# Substitutions in a nanobody against a PepSY domain

The surface that the nanobody comes to cover is a helical face of a PepSY domain-containing protein from Bacillaceae, together with a neighboring loop and the beginning of a strand.

Target: MSKKEEDKIVQRSTQLAKAYFKEKLGYEIIVNKHEFTSRTNGTEIFIYGYEKGDKENKVSATIDYSGDEYKVQMVGIDKKVK

Starting nanobody: QVQLVESGGGLVQSGDSLRLSCTASGRTFGISLMGWYRQAPGKRRELVADILSDGDTNYADSVKGRFTISRDNTKDTVYLQMNSLKPEDTAVYYCNAQDFKRDAKYWGKGTQVTVSS

Predicted structure:
């Protein structure tokens, strides 16, 4: 997969993760990391970040980019106590 | 519970412009994402452009600079302004809407755009 193609997947997946957290869960998030799966036939990207205004409230989303529309497969919230 | 109705398709010449419209009706509160996909004969359906309720847009590389998506939330309507049309843009254009809160997706029946050389 080319670098240009990867960048488009990252851009779209970041957009979807932000919208999903805001519209479904009421969280505004900052995305700061992504990770493509290395699994066989991998078509998932992991988006990581935190709640805007609370960096200890870590969030994640798993997005399947294999089809003509990207699908949010799951989301995670892992608040870290200092 | 949401119906999407597309309009604005047709037969045009290379270099012409068209504007597509798609209006959502029914339970339209909370539609998060509206957009356009297209499918040409023998090809997979592909995203053309979409727009979130807050105005953030995304475009396929093949249409950047030529197509503009916009949205009127008071009318639950999304528009696709298609300029500098090429024969490669020939496809059925489908409206799509997604409501993330209800986990619901809706598709229109499509409108044909044909661009002749």
């Amino acid at each position: 997969m080319s670098k240009k193609e990867e960048d488009k997947i990252v851009q779209r997946s970041t957009q979807l993760a932000k919208a999903y957290f805001k519209e479904k869960l009421g969280y505004e998030i900052i995305v700061n990391k992504h990770e493509f799966t290395s699994r066989t036939n991998g078509t998932e990207i992991f988006i990581y970040g935190y709640e805007k205004g609370d960096k200890e409230n870590k969030v994640s989303a798993t997005i399947d980019y294999s089809g003509d529309e990207y699908k949010v497969q799951m989301v995670g919230i892992d608040k870290k106590v200092k | 519970q949401v119906q999407l109705v597309e309009s604005g398709g047709g037969l045009v010449q290379s270099g012409d412009s068209l504007r597509l419209s798609c209006t959502a009706s029914g339970r339209t509160f909370g539609i998060s994402l509206m957009g356009w996909y297209r499918q040409a004969p023998g090809k997979r359906r592909e995203l053309v452009a979409d727009i979130l309720s807050d105005g953030d847009t995304n475009y396929a590389d093949s249409v950047k600079g030529r197509f503009t998506i916009s949205r009127d939330n008071t009318k639950d309507t999304v528009y696709l302004q298609m300029n500098s049309l090429k024969p490669e843009d020939t496809a059925v254009y489908y409206c799509n809407a997604q409501d993330f809160k209800r986990d619901a997706k809706y598709w229109g029946k499509g409108t044909q755009v044909t661009v002749s050389s």

The target's helical face presents K8, R12, Q15, L16, A19, Y20, E23 and K24, the loop D68 and E69, and the strand K71. Numbering is sequential along each chain and follows no antibody scheme.

All structures and effects here come from computation, and none is measured in an experiment. Each design is compared with the template, the best design so far. The first template is the starting nanobody, which the calculation cannot place reliably on the target.

## Design 1: S32N and L33F

S32N with L33F is predicted to be deleterious. CDR1 gains an amide and an aromatic ring, but the binding mode stays uncertain, so no contact explains the decline.

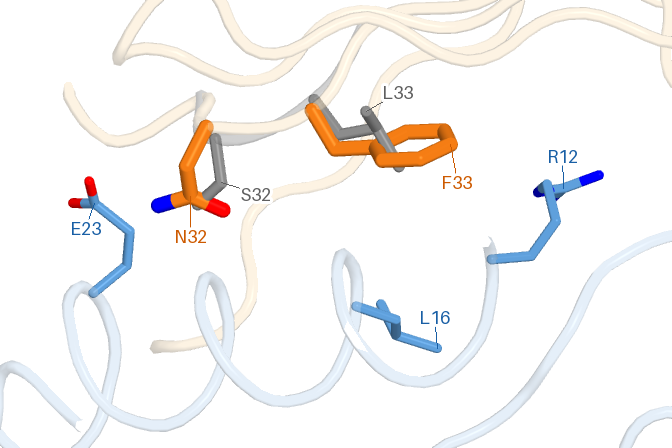
S32N and L33F near target R12, L16 and E23, with old side chains gray, new ones orange and target residues blue. These views use one predicted model apiece and draw its polar contacts as dashes; the text counts only contacts that most of the models share.

## Design 2: D50Q and F100V

Combining D50Q and F100V lowers predicted affinity. CDR2 loses a negative charge and CDR3 a ring, and the nanobody still has no dependable placement to interpret.

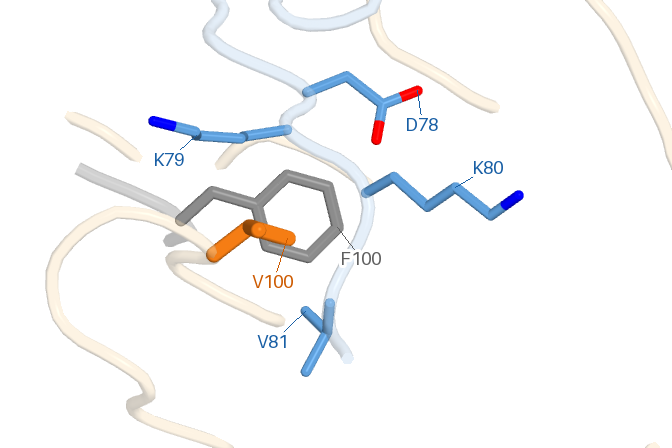
F100V with target D78, K79, K80 and V81, the old binder overlaid on the new pose.

## Design 3: S53A and N58S

The calculation disfavors S53A with N58S. Both trim polar side chains in CDR2, and neither the template nor the variant settles into a credible complex.

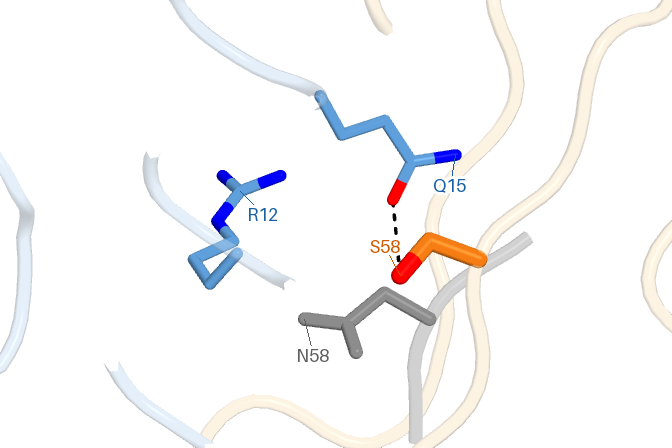
N58S beside target R12 and Q15.

## Design 4: L52A and D56S

With L52A and D56S, the nanobody is expected to be a weaker binder. CDR2 gives up hydrophobic bulk and a carboxylate, while its position on the target remains unresolved.

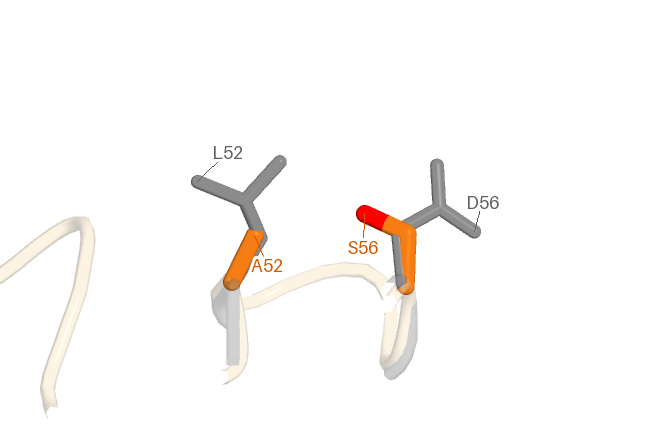
L52A and D56S, the old binder overlaid on the new pose, with no target residue close enough to draw.

## Design 5: D103F and K105Y

D103F and K105Y together are predicted to be damaging. Exchanging CDR3 charges for aromatic rings offers more surface to bury, yet no trustworthy interface emerges.

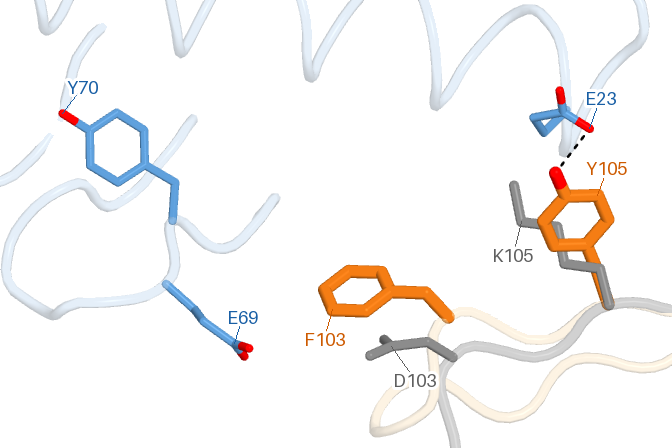
D103F and K105Y with target E23, E69 and Y70, the old binder overlaid on the new pose.

## Design 6: L33D and K105R

For L33D with K105R, predicted affinity decreases. The first adds an acid to CDR1 and the second keeps a positive charge in CDR3. The docking remains too uncertain to supply a reason, and the starting nanobody is still the template.

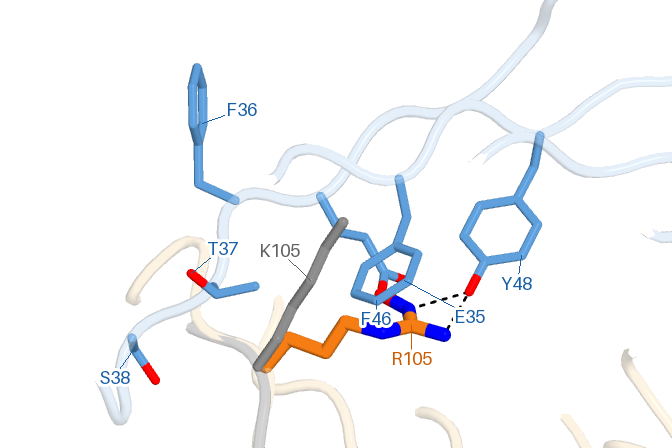
K105R with target E35, F36, T37, S38, F46 and Y48, the old binder overlaid on the new pose.

## Design 7: L52F and D103S

L52F with D103S is predicted to be highly beneficial, and a well-defined complex appears. In CDR2, F52 lies against target Q15, L16 and A19. In CDR3, S103 forms a hydrogen bond with target K24.

Alanine's small side chain leaves room on a helix surface, so a flat ring plausibly fits over A19 and shields the neighboring leucine. The substitutions arrive together, however, and neither can take sole credit. Both enter the template.

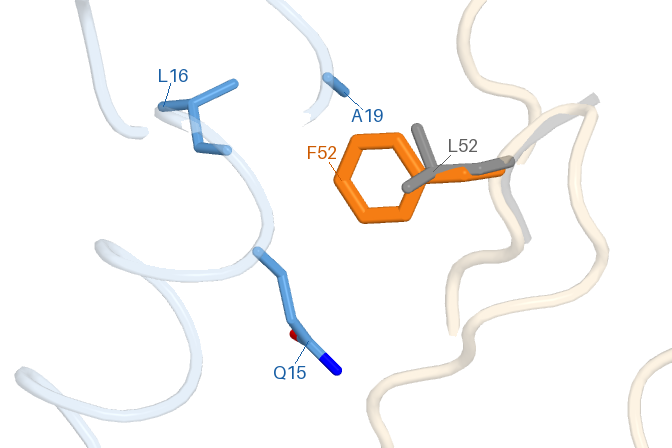
L52F against target Q15, L16 and A19.

## Design 8: F52H and F100W

The pair F52H and F100W is strongly disfavored by the calculation. In the template, F52 covers target Q15, L16 and A19, while F100 in CDR3 covers L16, A19 and Y20. The variant loses this defined arrangement. Histidine may be too polar for the shared patch, or tryptophan too bulky, so aromatic character alone seems insufficient.

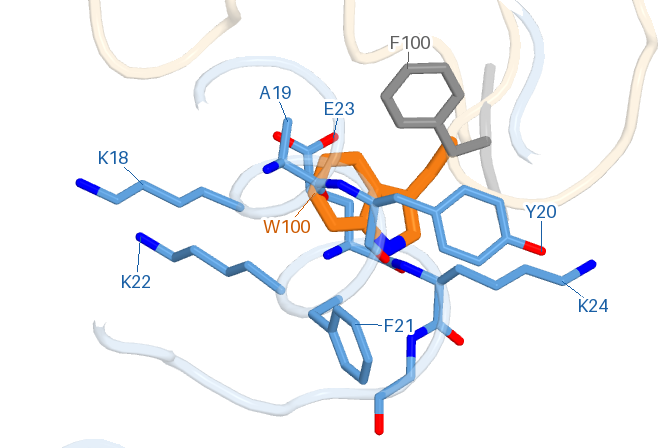
F100W near target A19, Y20, E23 and K24, the variant overlaid on the earlier design's pose.

## Design 9: S53R and N58W

Predicted affinity increases with S53R and N58W, both in CDR2. The hydrogen bond from S53 to target E23 becomes a salt bridge from R53. Where N58 rests against target R12, the larger W58 reaches K8 as well.

Arginine complements the acid, and an indole ring suits the long stems of basic side chains. Either gain could outweigh the loss of a hydrogen bond between framework Y37 and target R12. Both substitutions are carried forward.

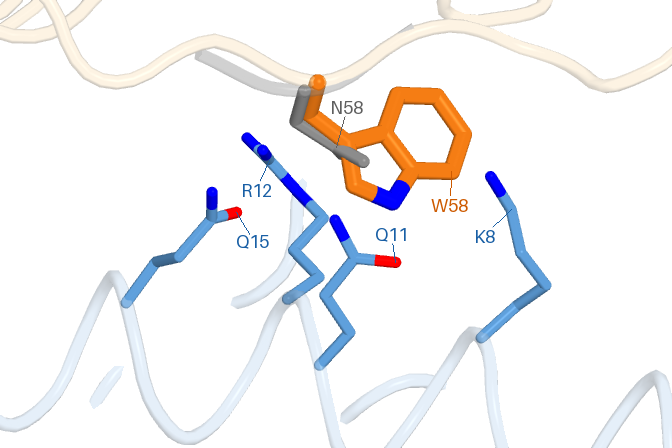
N58W among target K8, Q11, R12 and Q15.

## Design 10: R53D and K105E

R53D with K105E is predicted to be severely damaging. The template has salt bridges from R53 to target E23 and from K105 to target E69, and the variant can no longer be placed reliably. Each charge reversal would set an acid opposite an acid, making repulsion a likely cause.

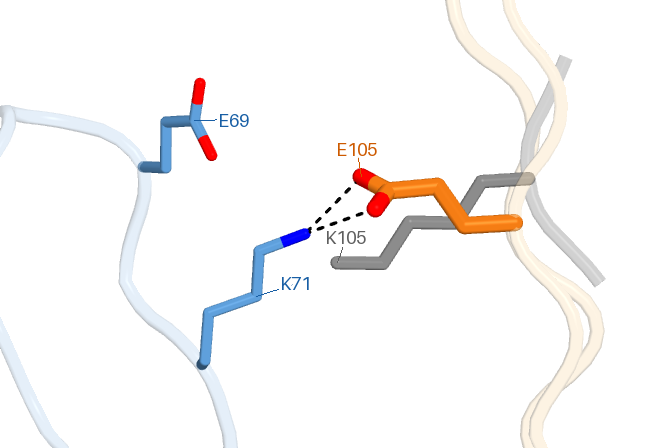
K105E beside target E69 and K71.

## Design 11: D50G and F100Y

A much weaker binder is expected from D50G with F100Y. Glycine cannot keep the salt bridge from D50 to target R12, and tyrosine adds a hydroxyl to the ring that lies on target A19 and Y20. The binding mode becomes uncertain, perhaps through the missing charge, an awkwardly buried hydroxyl, or both.

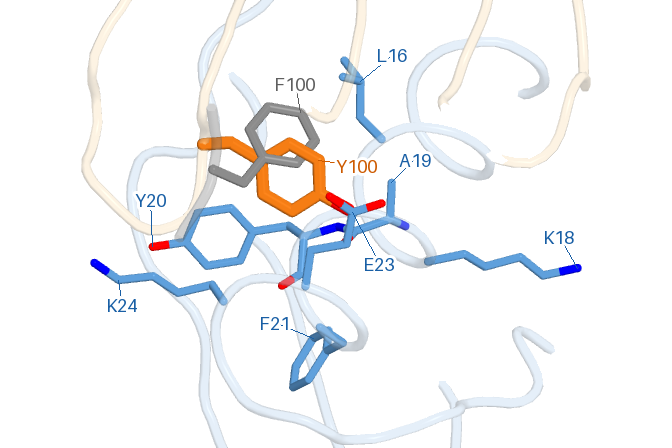
F100Y near target L16, A19 and Y20, the variant overlaid on the earlier design's pose.

## Design 12: S32L and L33R

S32L and L33R sharply reduce predicted affinity. In the template, S32 hydrogen-bonds to target E23 and L33 only grazes target R12 and L16, whereas the variant has no clear placement. Leucine cannot make that hydrogen bond, and arginine at 33 would bring a positive charge near R12. Even a position with little contact may restrict what fits.

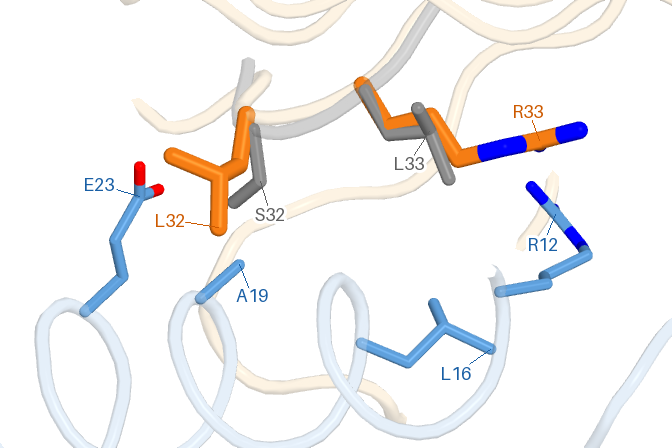
S32L and L33R with target R12, L16, A19 and E23, the variant overlaid on the earlier design's pose.

## Design 13: T57N and S103K

The calculation heavily disfavors T57N with S103K, and the complex loses its definition. T57 in CDR2 hydrogen-bonds to target Q15 through its backbone, which asparagine could in principle also do. S103 hydrogen-bonds to target K24, so lysine there would bring like charges together. That is the simpler explanation, though it is not tested alone.

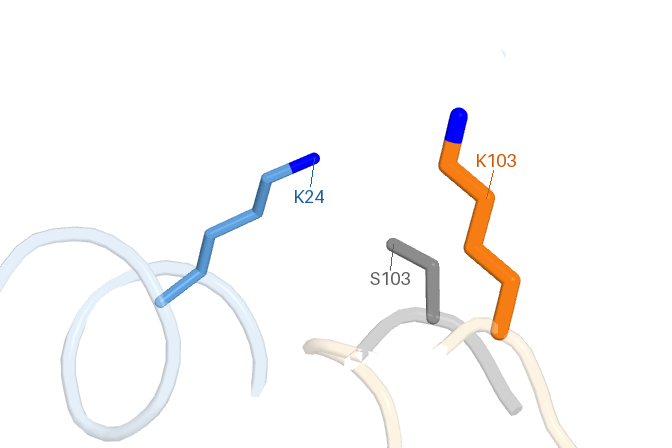
S103K beside target K24.

## Design 14: F52L and W58N

F52L with W58N, restoring both starting residues, is predicted to be strongly deleterious. Here the complex stays well defined. L52 still meets target Q15 and A19 but misses L16, and N58 keeps R12 but misses K8.

Elsewhere, binder Y37 loses contact with target D68 and E69, and binder D56 loses its hydrogen bond to Q15. The larger rings probably fill the interface better and help seat their neighbors.

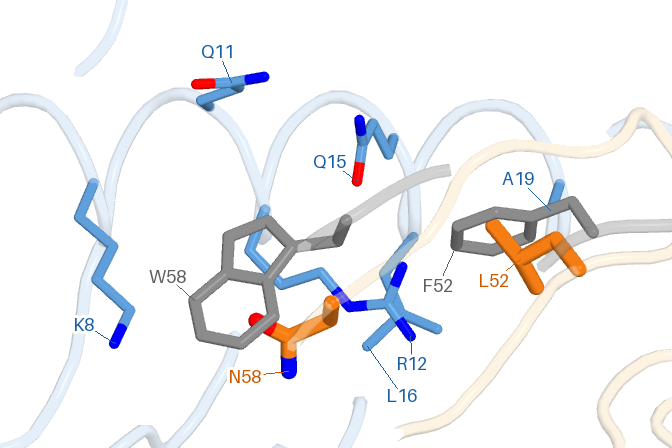
F52L and W58N with target K8, Q11, R12, Q15, L16 and A19.

## Design 15: G30D and D56K

With G30D and D56K, the nanobody is expected to bind more weakly. Position 30 in CDR1 makes no consistent target contact with either residue. D56 lies against target Q15 and hydrogen-bonds to it, while K56 merely brushes it.

Binder D61 gains contact with target K8, and K105 settles against target E69 as W107 leaves it. These shifts apparently fail to make up for the lost hydrogen bond, although replacing glycine could also strain CDR1. The template remains design 9.

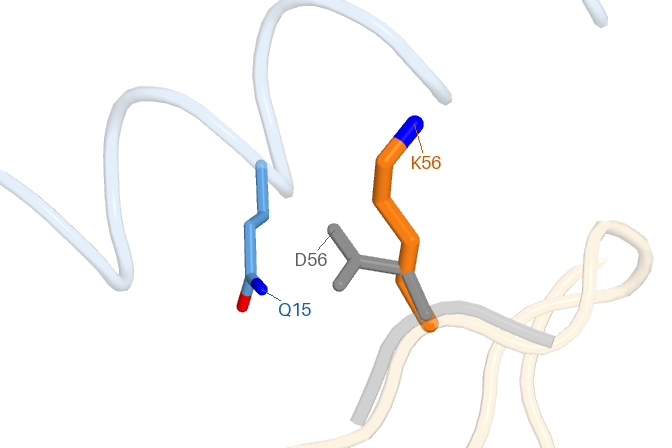
D56K beside target Q15.

## Design 16: D50Y and Y59Q

Predicted affinity falls steeply with D50Y and Y59Q, and no convincing complex remains. Tyrosine removes the salt bridge from D50 to target R12 and adds bulk. Y59, also in CDR2, bonds to target K8 through its backbone, so its side chain's role is less clear. As in design 11, losing D50 accompanies a large decline, but again alongside another substitution.

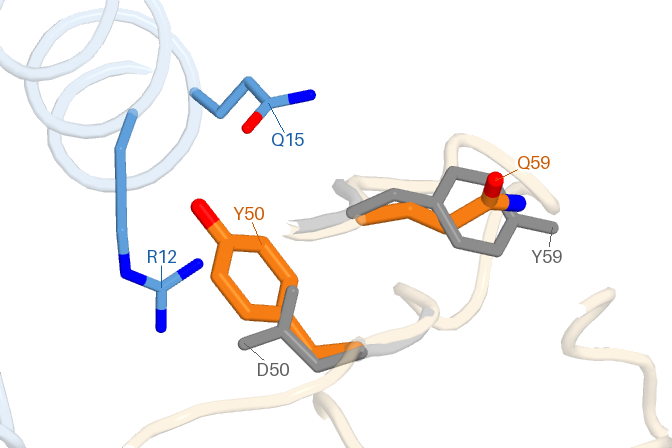
D50Y and Y59Q with target R12 and Q15, the variant overlaid on the earlier design's pose.

## Design 17: R102T and S103D

R102T with S103D is predicted to be advantageous. Position 102 in CDR3 has no persistent target contact before or after. The hydrogen bond from S103 to target K24 gives way to a salt bridge from D103, which also hydrogen-bonds to target Y20. Binder Q98 gains a hydrogen bond to target E69 and K105 nestles against it, while W58 loses K8 and W107 loses E69.

Charge complementarity is a plausible reason, though T102 may act indirectly. Since D103 is the starting residue, the serine from design 7 is evidently not essential in this background. Both substitutions are kept.

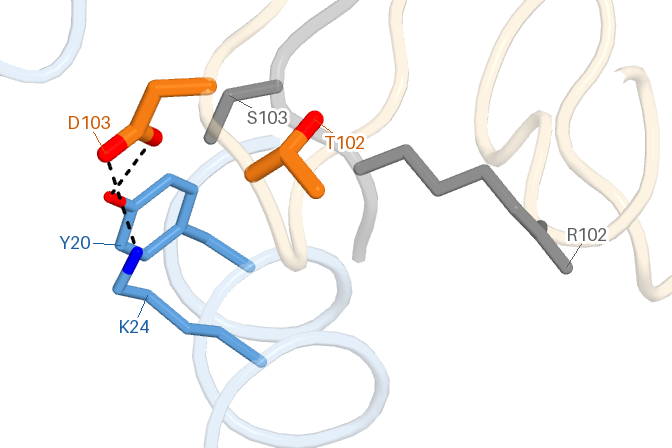
S103D and R102T with target Y20 and K24.

## The resulting nanobody

Design 17 is the best overall, with a confidently modelled interface and far higher predicted affinity than the start. It differs from the start by L52F, S53R, N58W and R102T.

Final sequence: QVQLVESGGGLVQSGDSLRLSCTASGRTFGISLMGWYRQAPGKRRELVADIFRDGDTWYADSVKGRFTISRDNTKDTVYLQMNSLKPEDTAVYYCNAQDFKTDAKYWGKGTQVTVSS

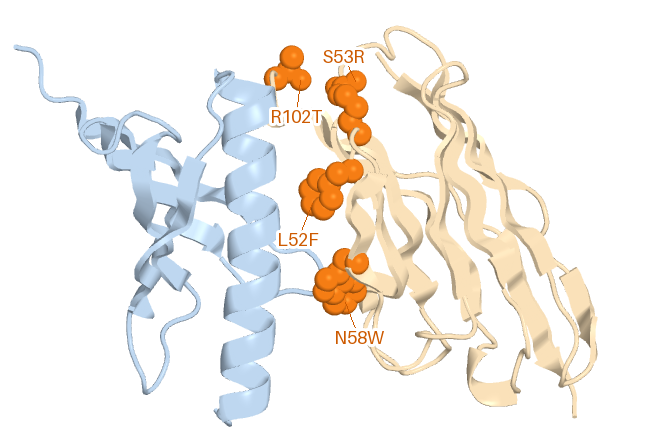
The final complex, with the target pale blue, the binder pale orange and side chains that differ from the start as orange spheres.

## What this target wants from a binder

The predictions favor a hydrophobic center on the helix. Binder F52 covers target Q15 and A19, F100 covers L16, A19, Y20 and E23, and W58 lies along R12.

Around that center they favor complementary charges. Binder acids D50, D61 and D103 pair with target R12, K8 and K24, respectively, and binder bases R53, R45 and K105 with target E23, D68 and E69. Hydrogen bonds complete the fit: D56 and the T57 backbone to target Q15, Q98 to E69, D103 to Y20, and the K101 backbone to K24.

Because substitutions come in pairs, the cautions for individual positions are inferences. The calculations argue against acids at 53 and 105, bases at 33, 56 and 103, removing the acid at 50, shrinking the rings at 52 and 58, and replacing either central phenylalanine with a bulkier or more polar ring.